Researcher: The binder covers a leucine- and alanine-rich helix of lipoprotein LppC from Fundidesulfovibrio, plus a nearby patch of loop and strand.

The target sequence is MKGFARAAFLAALFLFLAGAEARASALSVSSPAFKDGERMPRQSGCEGGDRSPPLQVVGVPGEAKSLAILMTEQDSPRGQQPLWIAYNLAPTYISIAENQPRTRQLKGGGMQIALGNAKPGYTGPCPPAGVTRRYLIEVFALDSLLDLPENATKQDFLLAVEGHILVRGWITGRYKK

The starting minibinder, 70 residues in four helices, is MKFSEKEVKEFVAFYLKVLKRNTYAQELHKLTEGVSTAEEYKEFLKENPDYKKHMTNLLSEFLSKKAAEQ

Modelled complex:
């Protein structure tokens, strides 16, 4: 308790001293396959074989130890549903190829989570027919590697990255079945 | 940029949560032993660049999280 009281005081003081120079760090995330806010390609969804889109990442700091990816469905009545979690990617892997394999381990490094007892890796958008939904693909540059089980949840992932995020960025896609 | 009372409370809560789980943050926090005033803390930040950098990264992470929620 005493350590937390002093920690709280110093953290508040840090904010006061940070002043006008405080700003969110930004990682630029883009895709050769679609523009931010626009329609994702058909091959990325359930109609075209659940092929993860290619990603380009700019702004990874030199001290980054890994990259991580979280894709979520935004407009689901069940809340923001995770569709893809990859982590421990090399921080130099800034041109992420289309159609990552559906495996626990990725060639060249990196791990993927098996969400909802599915195979590890990317599950494509599959909204109800005629319904357009948005899909947020977040990329994180982390100051560490993560240790997560194959069946980790989105919450487990979010707790693991907390306090380790150097910069983050995202791209949003739309998909209509 | 000035931070609202709500933002200060939220950042403090975020930082304390990180301290509970992050051993590097805990080690850096130990360096603050004996720091009790704003003037001492200002000098501490100048003398401890790794601590300052980590706190800056945490603030940046906190701000990026709020931006993503919009």
């Amino acid at each position: 308790m005493k350590g937390f009281a002093r920690a709280a005081f110093l953290a508040a003081l840090f904010l006061f001293l940070a002043g006008a120079e405080a700003r969110a760090s930004a990682l630029s995330v883009s895709s050769p396959a679609f523009k931010d806010g626009e329609r994702m390609p058909r091959q990325s969804g359930c109609e075209g074989g659940d092929r993860s889109p290619p990603l380009q990442v700019v702004g990874v700091p030199g001290e980054a130890k890994s990259l991580a990816i979280l894709m979520t469905e935004q407009d689901s009545p069940r809340g923001q549903q995770p569709l893809w979690i990859a982590y421990n990617l090399a921080p130099t892997y800034i041109s992420i190829a289309e159609n990552q394999p559906r495996t626990r381990q990725l060639k060249g490094g990196g791990m993927q989570i098996a969400l909802g007892n599915a195979k590890p890796g990317y599950t494509g958008p599959c909204p109800p027919a005629g319904v357009t939904r948005r899909y947020l693909i977040e990329v994180f540059a982390l100051d560490s590697l993560l240790d997560l089980p194959e069946n980790a949840t989105k919450q487990d992932f979010l707790l693991a990255v907390e306090g380790h995020i150097l910069v983050r960025g995202w791209i949003t896609g739309r998909y209509k079945k | 940029m000035k931070f609202s009372e709500k933002e200060v409370k939220e950042f403090v809560a975020f930082y304390l949560k990180v301290l509970k789980r992050n051993t590097y943050a805990q080690e850096l926090h130990k360096l603050t032993e004996g720091v009790s005033t704003a003037e001492e803390y200002k000098e501490f930040l100048k003398e401890n660049p790794d601590y300052k950098k980590h706190m800056t990264n945490l603030l940046s992470e906190f701000l990026s999280k709020k931006a993503a929620e919009q």

Modeller: Every structure and binding effect here comes from computation rather than experiment.

Researcher: Binder Phe3 rests on target Leu15, and binder Ser60 hydrogen-bonds to target Ser25. Does Phe3Leu+Ser60Ala outperform the start?

Modeller: No, it is predicted to underperform badly. Leucine still reaches Leu15, but alanine loses the hydrogen bond. Either substitution could be responsible.

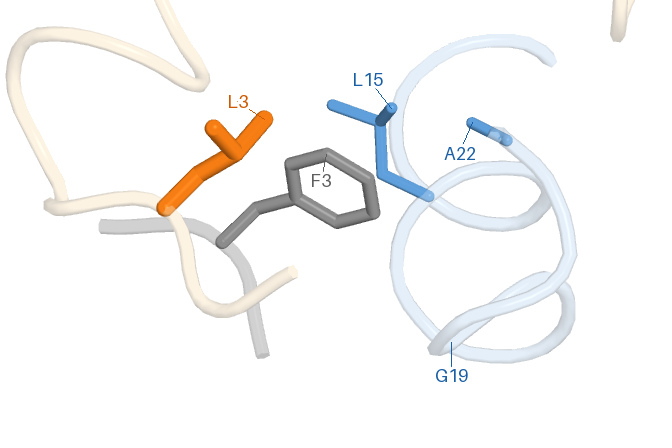
Phe3Leu, with the old side chain gray, the new one orange, and target Leu15, Gly19 and Ala22 blue. Only one of the repeated predictions is pictured each time, with dashes for its possible hydrogen bonds; the text follows the consensus of the predictions, so the two can differ.

Researcher: In binder helix 2, His29 touches target Ala7, while Leu31 has no steady partner. Is His29Val+Leu31Lys predicted to bind better?

Modeller: Yes, and it becomes the running best. Valine keeps the Ala7 contact, lysine makes none, and binder Val35 gains target Leu10. A nonpolar valine may suit alanine, or lysine may suit solvent exposure.

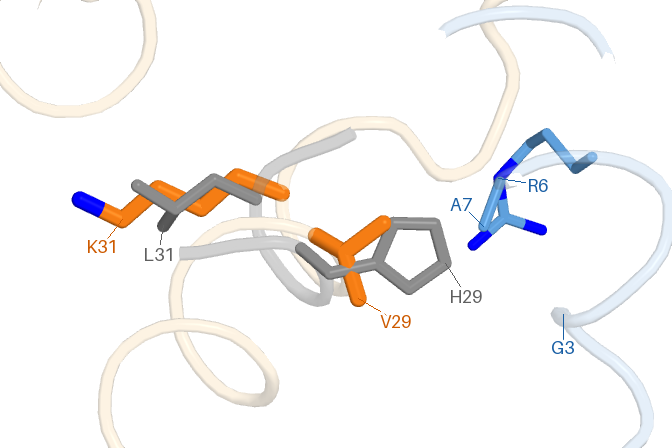
His29Val+Leu31Lys near target Gly3, Arg6 and Ala7.

Researcher: Binder Thr23 lacks steady contacts, and Ser60 now grazes target Arg23, Ser25 and Leu166. Does Thr23Ser+Ser60Ile reduce binding?

Modeller: Yes, predicted binding falls sharply. Isoleucine only skims the surface, and binder Glu61 loses hydrogen bonds to the backbone of target His164 and Ile165, perhaps loosening helix 4.

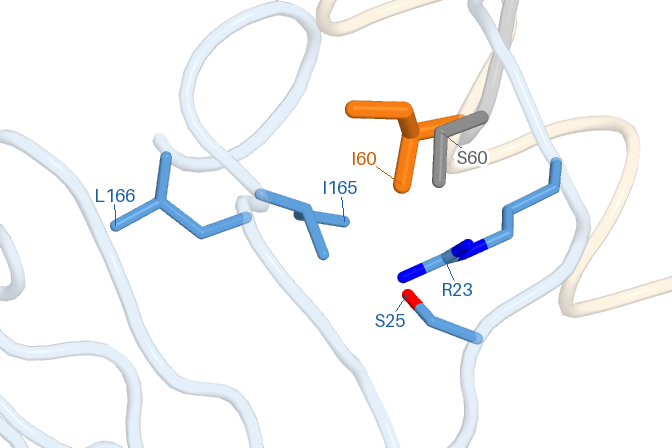
Ser60Ile near target Arg23, Ser25, Ile165 and Leu166.

Researcher: Binder Glu33 brushes target Arg6, and binder Ala67 brushes target Trp170. Does Glu33Trp+Ala67Phe outperform the running best?

Modeller: No, it is expected to underperform greatly. Neither ring finds firm packing, and binder Val29 and Val35 lose their contacts, suggesting that the bulk disturbs the fit.

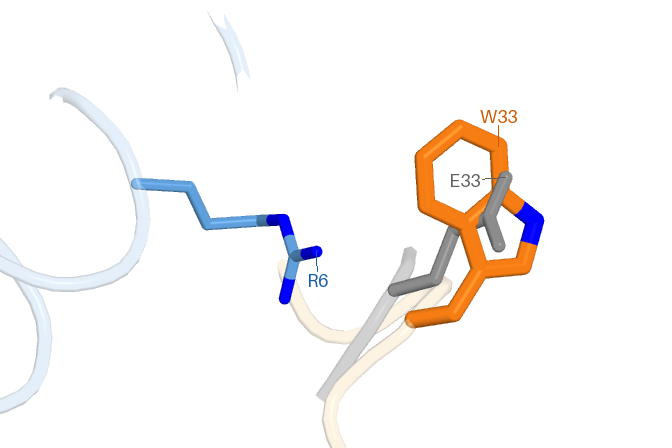
Glu33Trp beside target Arg6.

Researcher: Binder Thr56 lightly touches target Phe14. Is Glu33Trp+Thr56Val predicted to be the better binder?

Modeller: No, far worse. This candidate has no reliable modelled pose, so contacts cannot explain it. Both tryptophan candidates lose, though neither isolates that substitution.

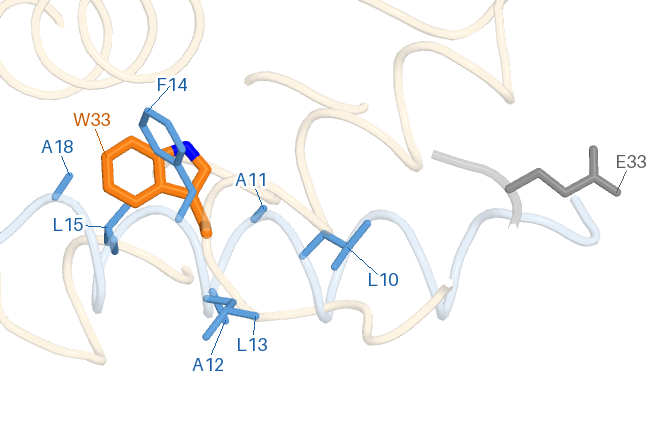
Glu33Trp, laid onto the earlier design's pose, with target Leu10, Leu13 and Phe14.

Researcher: In binder helix 1, Phe11 lies against target Ala11 and Leu15, and Leu19 grazes target Ala7. Does Phe11Met+Leu19Val reduce binding?

Modeller: Yes, a large reduction is predicted. Methionine keeps only Leu15, and valine has no steady contact. The smaller side chains probably cover the hydrophobic helix less well.

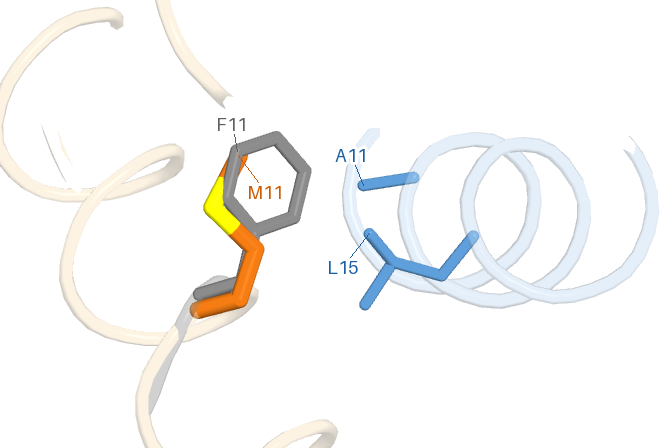
Phe11Met beside target Ala11 and Leu15.

Researcher: Binder Val12 nestles against target Ala8, Ala11 and Ala12, and binder Ser64 against target Arg168. Does Val12Phe+Ser64Gln outperform the running best?

Modeller: No, it is predicted to fall far short. Phenylalanine reaches target Phe4 and Ala7, and glutamine hydrogen-bonds to the backbone of target Leu166 and Arg168. However, binder Leu16, Val35 and Ala68 lose packing, so the larger residues may displace other contacts.

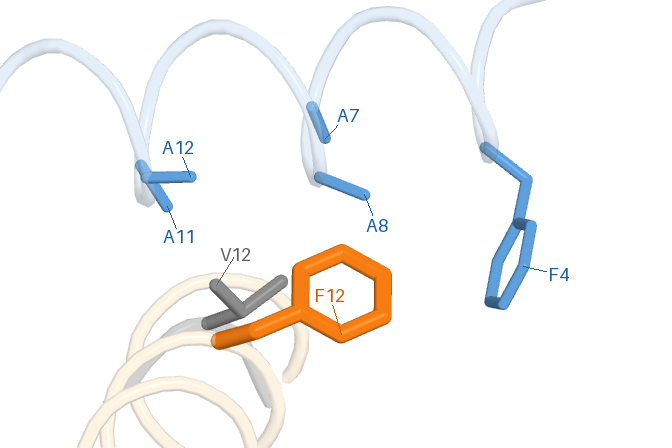
Val12Phe with target Phe4, Ala7, Ala8, Ala11 and Ala12.

Researcher: Binder Lys17 forms a salt bridge with target Glu162, while binder Ser60 still only grazes the surface. Is Lys17Glu+Ser60Ile predicted to bind better?

Modeller: Yes, and it becomes the running best. The pose shifts: glutamate has no steady contact, binder Asn22 and Tyr24 take over Glu162, and isoleucine settles against target Arg23, Ala26, Arg168 and Trp170. Since Ser60Ile loses alongside Thr23Ser, its value seems to depend on context. Charge repulsion from Glu162 may encourage a pose where isoleucine fits.

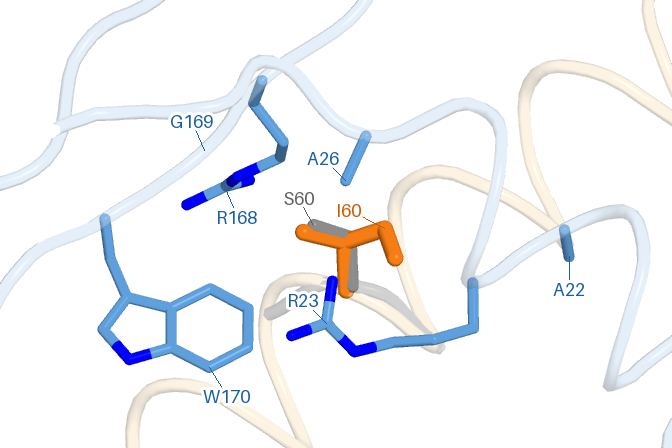
Ser60Ile, with the old binder laid onto the new pose, near target Arg23, Ala26, Arg168 and Trp170.

Researcher: Binder Glu61 now forms a salt bridge with target Arg168, and binder Lys65 skims target Gln80 and Leu136. Does Glu61Gln+Lys65Arg reduce binding?

Modeller: Yes, computed binding drops steeply. Glutamine moves to target Ile165, and the new arginine merely grazes Arg168. Losing the charge pair is a plausible cause.

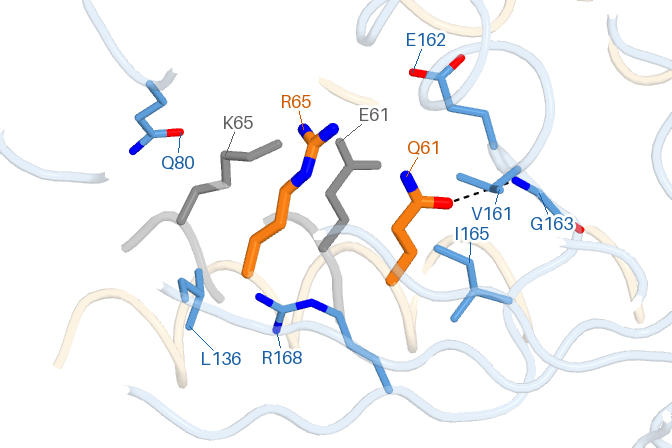
Glu61Gln+Lys65Arg with target Gln80, Leu136, Ile165 and Arg168.

Researcher: Binder Asn57 hydrogen-bonds to the backbone of target Ile165, and binder Leu63 meets target Arg23 and Trp170. Does Asn57Ile+Leu63Phe outperform the running best?

Modeller: No, it is modelled as far weaker. Isoleucine relocates to target Gln155, Leu158 and Leu159, and phenylalanine loses Trp170. Isoleucine's side chain cannot hydrogen-bond, which may leave helix 4 poorly anchored.

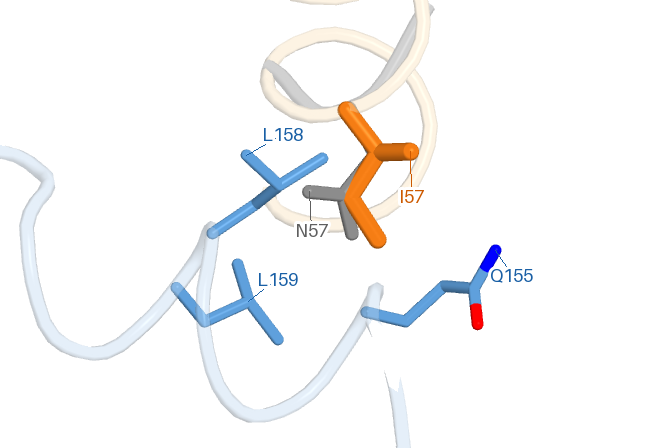
Asn57Ile, with the old binder laid onto the new pose, near target Gln155, Leu158 and Leu159.

Researcher: Binder Val29 touches target Ala7, and binder Lys52 forms a salt bridge with target Glu21. Is Val29Phe+Lys52Asn predicted to be the better binder?

Modeller: No, it is predicted comparable, so the running best stays. Phenylalanine adds target Arg6, while asparagine gives up the bridge. The effects may cancel, or both may be small.

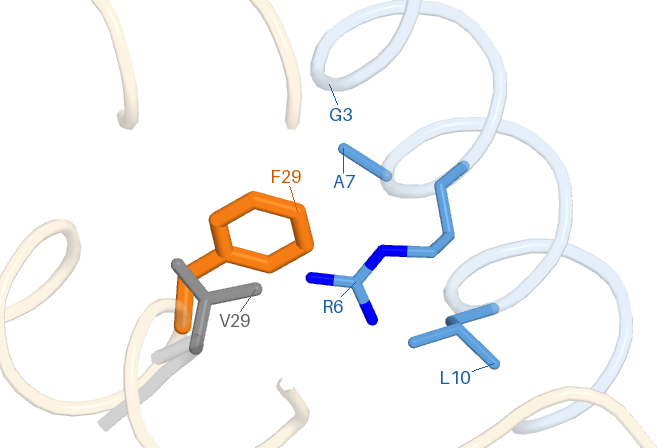
Val29Phe near target Arg6, Ala7 and Leu10.

Researcher: Binder Ile60 sits among target Arg23, Ala26, Arg168 and Trp170. Does Val29Phe+Ile60Ser reduce binding?

Modeller: Yes, predicted binding declines. Phenylalanine again adds target Arg6, but serine keeps only Arg168. Comparison with the previous candidate suggests that the lost isoleucine packing matters in this pose.

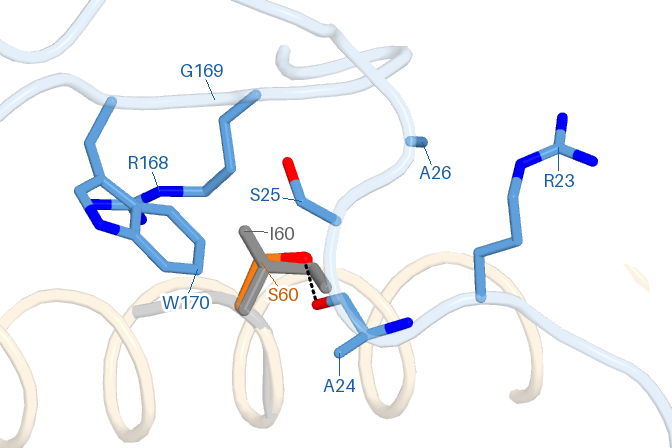
Ile60Ser with target Arg23, Ala26, Arg168 and Trp170.

Researcher: Binder Val8 contacts target Ala12 and Leu15, and binder Tyr24 covers target Glu162 and Gly163. Does Val8Phe+Tyr24His outperform the running best?

Modeller: No, it is predicted to underperform by a wide margin. Phenylalanine adds target Phe16, but histidine loses Gly163, and binder Val12 loses target Ala11. Crowding at the helix or poorer loop coverage could explain it.

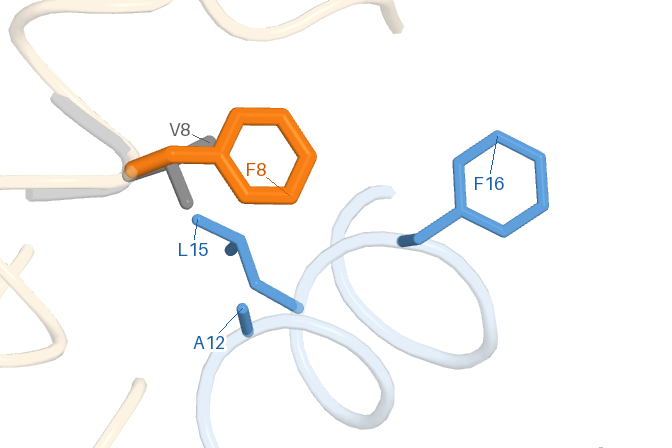
Val8Phe beside target Ala12, Leu15 and Phe16.

Researcher: Binder Leu59 leans on target Leu15 and Gly19, and binder Ala67 on target Trp170. Is Leu59Gln+Ala67Ser predicted to bind better?

Modeller: No, much worse. Glutamine keeps Leu15 and hydrogen-bonds to the Gly19 backbone, and serine keeps Trp170. Burying polar groups against nonpolar surfaces probably costs more than that bond returns.

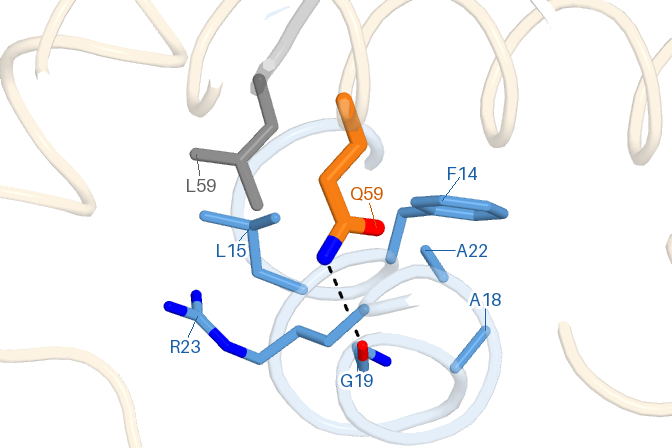
Leu59Gln near target Leu15, Gly19 and Ala22.

Researcher: Binder Thr56 now rests on target Ala22, and binder Asn57 holds target Ile165 and Arg168. Does Thr56Val+Asn57Lys reduce binding?

Modeller: Yes, the predicted loss is large. Valine shifts to target Phe14, and lysine finds no steady partner. This again points to asparagine's hydrogen bond, although Thr56Val also appears in another losing candidate.

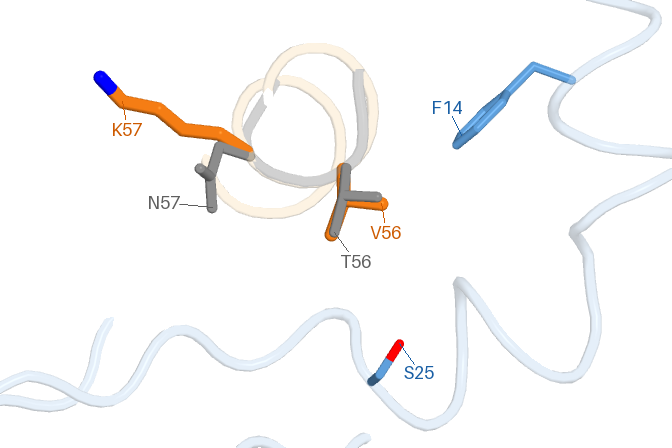
Thr56Val+Asn57Lys, with the old binder laid onto the new pose, near target Phe14 and Ser25.

Researcher: Binder Phe3 covers target Leu15 and Gly19, and binder Lys20 lies against target Phe4. Does Phe3Met+Lys20Ala outperform the running best?

Modeller: No, it is expected to bind far more weakly. Methionine retains only Leu15, and alanine loses Phe4, likely thinning the packing toward both ends of the target helix.

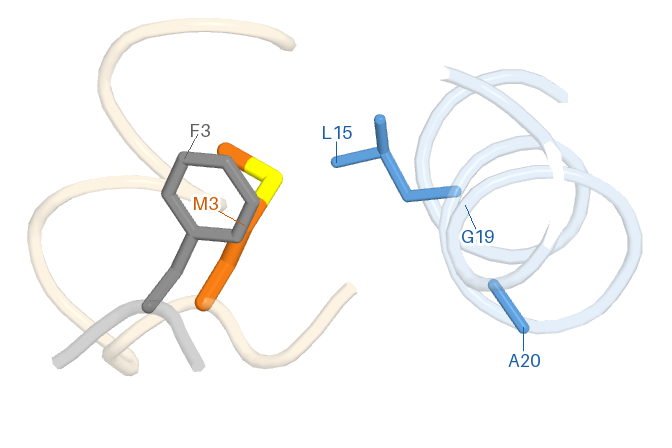
Phe3Met beside target Leu15, Gly19 and Ala20.

Researcher: Which design is best overall?

Modeller: The one carrying Lys17Glu+His29Val+Leu31Lys+Ser60Ile. It is predicted to bind far better than the start, with a confidently modelled interface.

Its sequence is MKFSEKEVKEFVAFYLEVLKRNTYAQELVKKTEGVSTAEEYKEFLKENPDYKKHMTNLLIEFLSKKAAEQ

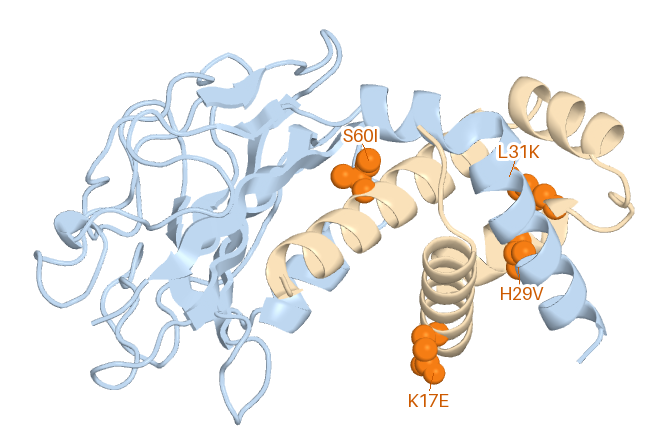
The final complex, with the target pale blue, the binder pale orange, and side chains that differ from the start as orange spheres.

Researcher: What does this target want from a binder?

Modeller: The substitutions come in pairs, so individual roles are inferred. Along the target helix, the predictions favor fitted nonpolar coverage: phenylalanine at binder positions 3 and 11, compact valine at 8 and 12, and leucine at 59. Position 29 suits valine and may tolerate a ring.

At the loop and strand, they favor the shifted pose seen with binder Glu17 and Ile60. There, isoleucine packs by target Trp170, binder Asn57 hydrogen-bonds to the target backbone, binder Glu61 pairs with target Arg168, and binder Tyr24 covers target Glu162 and Gly163.

They disfavor bulky rings at binder positions 8, 12 and 33, a polar residue at 59, and losing the polar anchors at 57 and 61. A new contact seems to be worth little when it displaces ones that already fit.